Biochemist: How does an antibody grip a surface where aromatic rings and a methionine lie among polar glutamines, beside a loop offering backbone hydrogen bonds? That is the problem at this site on a eukaryotic BolA-like protein.

The target sequence is: MSTDASAPEEDTVMSTIEKKITSELKPVKLEVIPAYGDPNGSHVTINVVSQAFEGKRAVQRQQMVYKVIWEEMQGAIHAVDQMKCQTPAEAGM

The starting antibody Fv is: VH: EVQLVESGGGLVQPGGSLRLSCAASGYSLLFHILHWVRQAPGKGLEWIGGIFPLIDKTIFSPKFKGRFTISADTSKNTAYLQMNSLRAEDTAVYYCARAEFYGALSYWGQGTLVTVSS VL: DIQMTQSPSSLSASVGDRVTITCRASSSKVSYAIHWYQQKPGKAPKLLIYSANTLYSGVPSRFSGSRSGTDFTLTISSLQPEDFATYYCQQYNLKSHLYTFGQGTKVEIK

Structural biologist: Every structure and binding effect we discuss is computed, not measured. HC and LC mark the antibody's heavy and light chains, and residues without either label belong to the target. Numbering runs sequentially along each chain. The parent sequence is the best design so far.

Biochemist: The first round puts an acid into CDR-H3 with HC G103D. What happens?

Structural biologist: It is predicted to impair binding severely. The glycine only grazes Q74, and with aspartate there is no reliable pose whose contacts could explain the loss. A carboxylate might sit poorly near the target's backbone carbonyls, but that is conjecture.

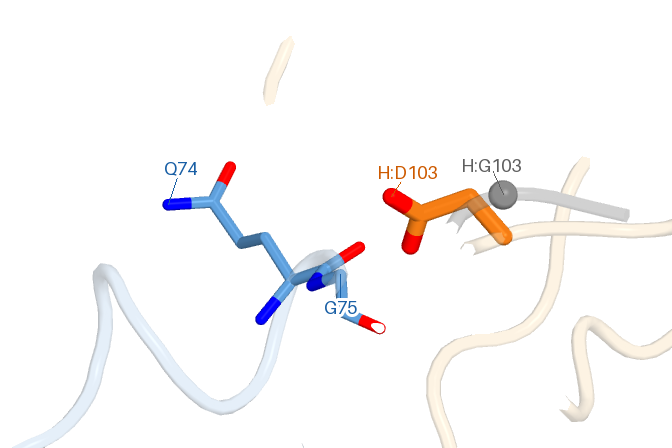
HC G103D is overlaid on the parent pose near target Q74 and G75, with the old side chain gray, the new one orange and target residues blue. Only one of the repeated predictions is pictured each time, with dashes for its possible hydrogen bonds; the text follows the consensus of the predictions, so the two can differ.

Biochemist: What about LC Y56Q in CDR-L2 together with LC Y92F in CDR-L3?

Structural biologist: Predicted binding is weaker. LC Q56 loses the tyrosine's faint contact with N40. LC Y92 hydrogen-bonds to the Q74 backbone and rests against G75, whereas phenylalanine, lacking the hydroxyl, simply leans on Q74 in a shifted pose. The lost bond may matter, but the two replacements aren't separated.

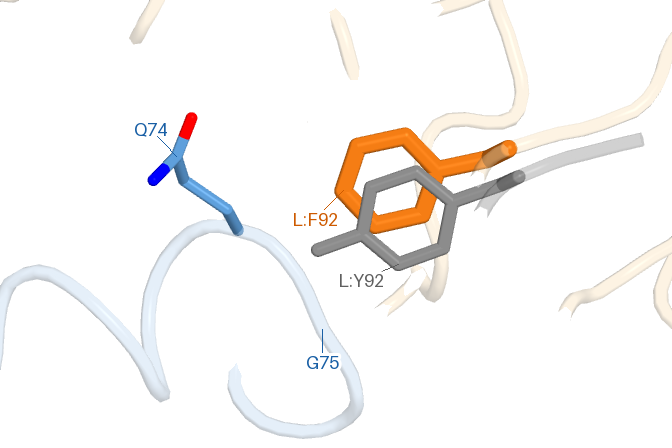
LC Y92F is shown with target Q74 and G75.

Biochemist: And LC Y92R alone?

Structural biologist: That is predicted to destabilize the complex. Arginine can donate hydrogen bonds, yet here it only brushes Q74, losing the tyrosine's backbone bond and G75 contact. The antibody moves, gaining some contacts but giving up others with Y66, W70 and H78. A flexible, charged chain seems a poor substitute for the ring.

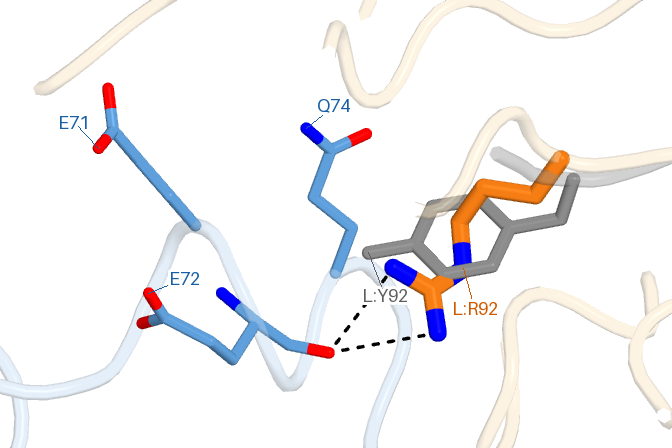
LC Y92R appears near target E71, E72 and Q74, with the old binder overlaid on the new pose.

Biochemist: HC F52Y adds a hydroxyl in CDR-H2. How does it fare?

Structural biologist: It is predicted to impair binding. Phenylalanine nestles against Y66, W70 and M73 on the target's helical face, while tyrosine keeps only W70 as the pose changes. This largely nonpolar patch probably offers too little compensation for stripping water from a hydroxyl.

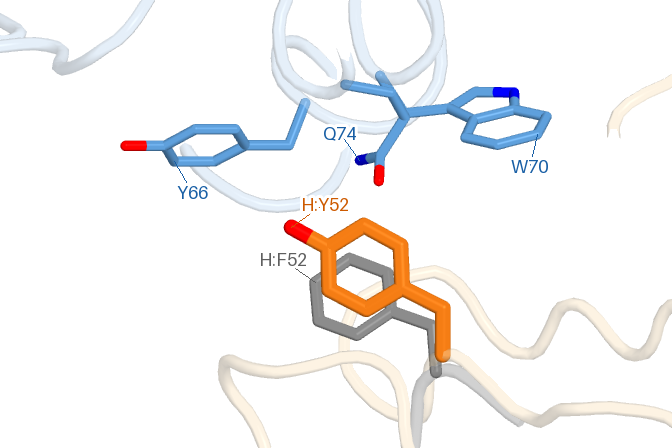
HC F52Y appears near target Y66, W70 and Q74, with the old binder overlaid on the new pose.

Biochemist: What does HC I33V, one carbon smaller, do in CDR-H1?

Structural biologist: Predicted binding is weaker. Isoleucine spans W70 and Q74, but valine reaches only Q74. The pose shifts, and LC Y92 loses its backbone bond. The extra carbon may help seat the antibody against the tryptophan.

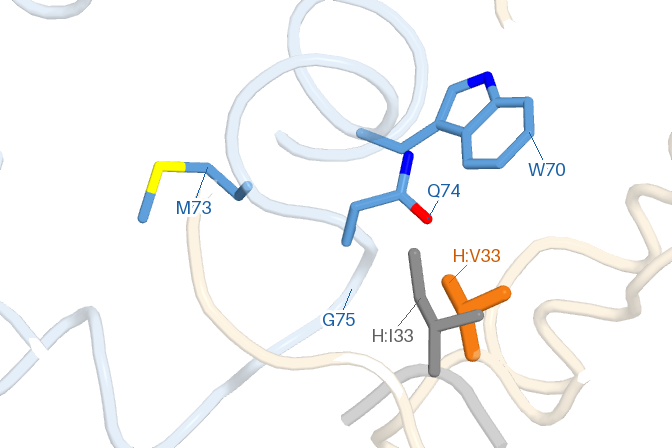
HC I33V is shown with target W70, M73, Q74 and G75.

Biochemist: And LC H97Q, in CDR-L3?

Structural biologist: The replacement is predicted to destabilize the complex, so the starting design remains the parent sequence. Histidine lies against E71 and Q74, and glutamine retains only Q74. New hydrogen bonds form elsewhere as the antibody moves, but the one from LC Y92 disappears. The flat ring may support this edge better than a flexible amide.

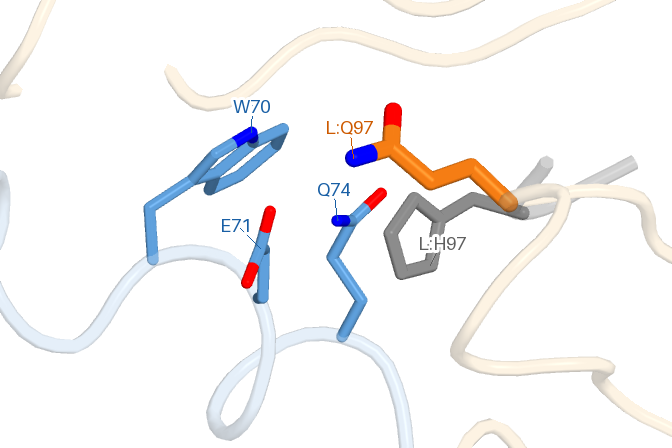
LC H97Q is shown with target W70, E71 and Q74.

Biochemist: HC G103K puts a positive charge in CDR-H3. What is the outcome?

Structural biologist: It is predicted to improve binding and joins the parent sequence. Where glycine scarcely meets Q74, lysine lies along it and hydrogen-bonds to the M73 backbone. An ammonium group suits a carbonyl oxygen, which could also explain why aspartate fares so differently. The pose adjusts, bringing LC L94 against G75 at the cost of some contacts, including the backbone bond between HC Y102 and G75.

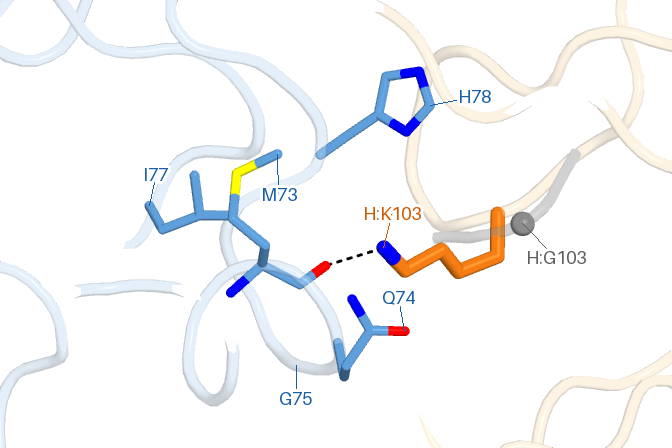
HC G103K appears near target M73, Q74, G75, I77 and H78, with the old binder overlaid on the new pose.

Biochemist: On that parent, what does HC L54F do in CDR-H2?

Structural biologist: Predicted binding is weaker. Leucine contacts Q62, Q63 and Y66, and its backbone hydrogen-bonds to Q63. Phenylalanine keeps all of that and reaches V59, although HC F31 loses Q62. The contacts don't clearly explain the result; perhaps the rigid ring fits less comfortably against the helix.

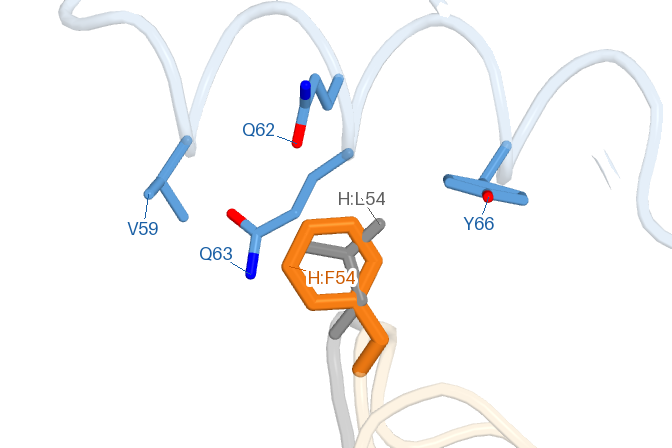
HC L54F is shown with target V59, Q62, Q63 and Y66.

Biochemist: Suppose HC L54F comes with HC K57E, a charge reversal in the same loop?

Structural biologist: Together they are predicted to destabilize the complex greatly. The ring again adds V59, glutamate rests on W70 as lysine does, and HC F31 trades Q62 for Y66. Those small changes don't account for so large a loss.

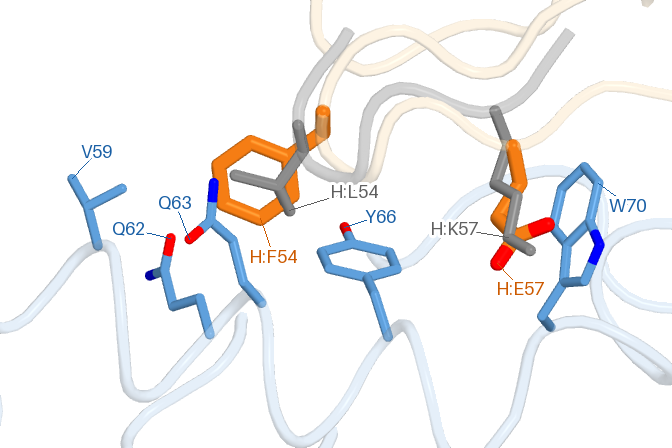
HC L54F and HC K57E are shown with target V59, Q62, Q63, Y66 and W70.

Biochemist: And HC K57E paired with HC F101P, in CDR-H3?

Structural biologist: Predicted binding is stronger, and both enter the parent sequence. HC E57 keeps the W70 contact. HC F101 touches Y36 and H43, whereas proline touches H43 and A79. Proline restricts the backbone and might hold the loop in a useful shape, but neither replacement appears alone, so the credit stays with the pair.

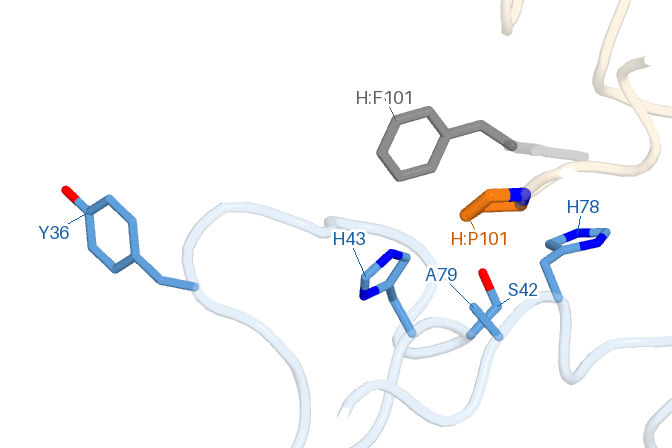
HC F101P is shown with target Y36, S42, H43, H78 and A79.

Biochemist: The next round combines HC F52I in CDR-H2 and HC Y102F in CDR-H3. What follows?

Structural biologist: They are predicted to impair binding severely. In the parent, HC F52 meets Y66 and W70, while HC Y102 hydrogen-bonds to D38 and lies against H78. The variant has no dependable pose. Removing either the ring or the hydroxyl could be responsible.

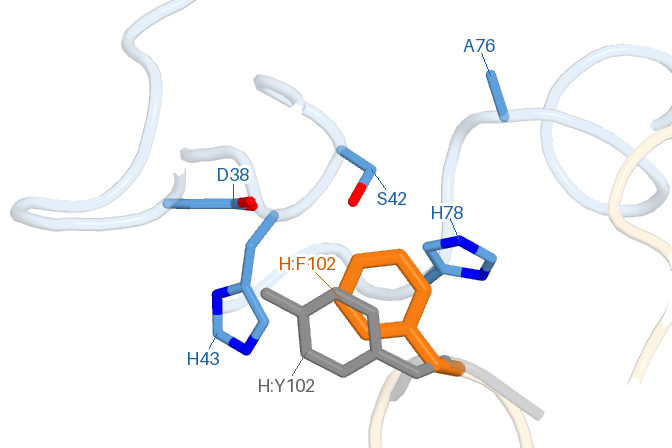
HC Y102F is overlaid on the parent pose near target D38, S42, H43, A76 and H78.

Biochemist: What about HC L54F with HC E57D, which shortens the acid?

Structural biologist: Predicted binding is much weaker. Aspartate adds a hydrogen bond to the existing W70 contact, and phenylalanine gains V59 but loses Q62. The antibody shifts, and its light chain gives up contacts with Q74 and G75 while bonding to the E71 backbone. The new bonds apparently don't repay the rearrangement.

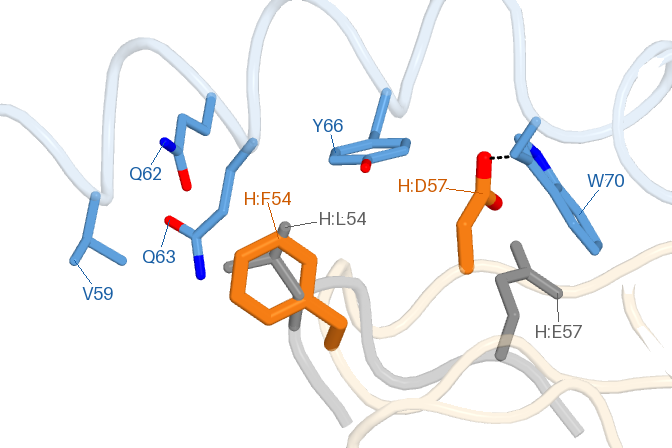
HC L54F and HC E57D are shown with target V59, Q62, Q63, Y66 and W70.

Biochemist: HC A99L enlarges a side chain at the base of CDR-H3. What does that do?

Structural biologist: It is predicted to stabilize the complex and is carried into the parent sequence. Neither alanine nor leucine makes a lasting target contact, and HC P101 loses A79, so the interface offers no direct explanation. Leucine may brace the loop from within the antibody.

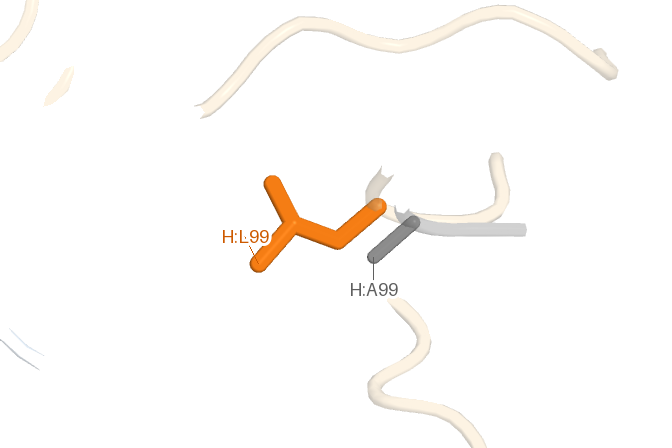
HC A99L is shown with no target residue close enough to draw.

Biochemist: How does HC L54F alone behave in this background?

Structural biologist: Here it is predicted to impair binding greatly. The ring preserves leucine's contacts and adds V59, but the pose moves. Contacts form with G75 and A76, while HC Y102 leaves H78 and LC H97 leaves Q74. Extra bulk at one end may disturb the fit elsewhere.

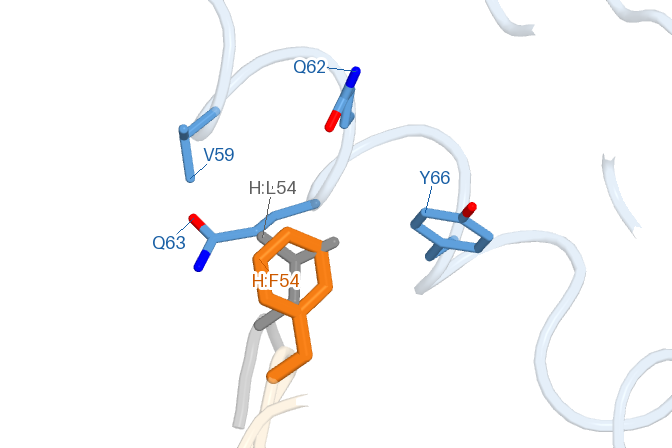
HC L54F is shown beside target V59, Q62, Q63 and Y66.

Biochemist: And two new rings, HC I33F with HC L54F?

Structural biologist: Predicted binding is far weaker. HC F33 adds M73 to isoleucine's W70 contact, HC F54 again adds V59, and HC P101 loses H43. Every variant carrying HC F54 falls behind its parent, making it a suspect, though this round doesn't isolate it.

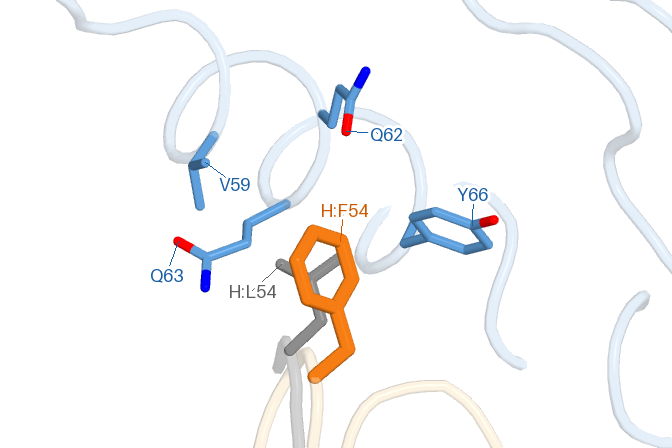
HC L54F is drawn with target V59, Q62, Q63 and Y66.

Biochemist: Then what does HC I33F do by itself?

Structural biologist: It is predicted to destabilize the complex. The ring keeps W70 and gains M73 with nothing lost elsewhere, so the contacts leave this unexplained. Given the earlier valine result, isoleucine may be about the size this space accommodates.

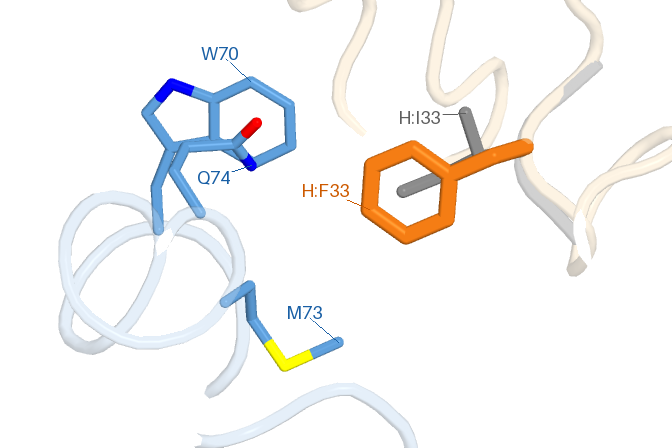
HC I33F is shown with target W70, M73 and Q74.

Biochemist: And HC I33F together with LC Y92F?

Structural biologist: Predicted binding is essentially unchanged, and the parent sequence stays. HC F33 again reaches W70 and M73. LC F92 gives up the tyrosine's bond and contact with Q74 and settles against G75. Meanwhile HC I59 meets W70 and Q74, and HC K103 bonds to the G75 backbone. LC Y92F seems to offset the cost of HC I33F, so that hydroxyl appears dispensable in this setting.

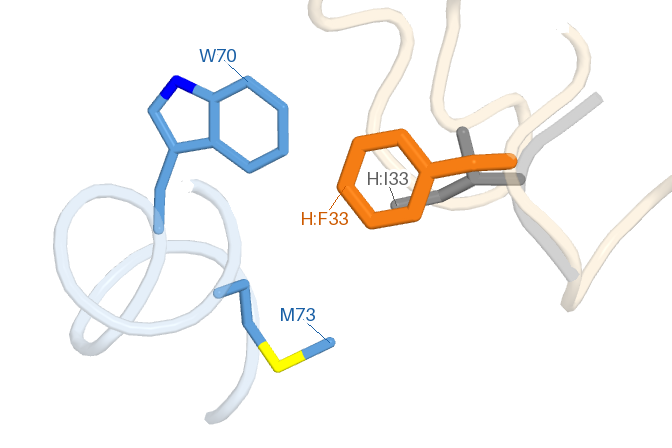
HC I33F is shown with target W70 and M73.

Biochemist: Which design comes out best overall?

Structural biologist: The one carrying HC K57E, HC A99L, HC F101P and HC G103K, with the light chain unchanged. Its predicted binding is much stronger than the starting design's, and its interface is modelled with confidence.

Its sequence is: VH: EVQLVESGGGLVQPGGSLRLSCAASGYSLLFHILHWVRQAPGKGLEWIGGIFPLIDETIFSPKFKGRFTISADTSKNTAYLQMNSLRAEDTAVYYCARLEPYKALSYWGQGTLVTVSS VL: DIQMTQSPSSLSASVGDRVTITCRASSSKVSYAIHWYQQKPGKAPKLLIYSANTLYSGVPSRFSGSRSGTDFTLTISSLQPEDFATYYCQQYNLKSHLYTFGQGTKVEIK

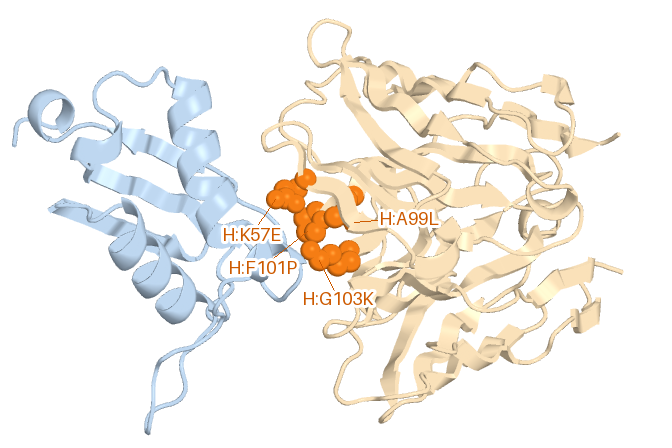
The whole final complex shows the target in pale blue and the binder in pale orange, with side chains that differ from the start as orange spheres.

Biochemist: So what does this target want from a binder?

Structural biologist: The predictions favor closely fitted nonpolar side chains on the helical face. HC F52 covers Y66, W70 and M73, HC I33 meets W70, and HC I55 spans Q63, Y66, K67 and W70. HC L54 lies against Q62, Q63 and Y66, with a backbone bond to Q63.

Where the helix gives way to a loop, they favor donors for the target's backbone carbonyls: HC K103 for M73 and LC Y92 for Q74, flanked by LC H97 on Q74 and LC L94 on G75. HC Y102 holds H78. HC P101 on H43 and HC E57 on W70 are supported only as a pair, and HC L99 seems to help indirectly.

They disfavor an acid at HC 103, tyrosine at HC 52, phenylalanine at HC 54, arginine at LC 92 and glutamine at LC 97, as well as valine or phenylalanine as a lone replacement at HC 33. On this surface, a larger side chain that touches more of the target can still weaken predicted binding.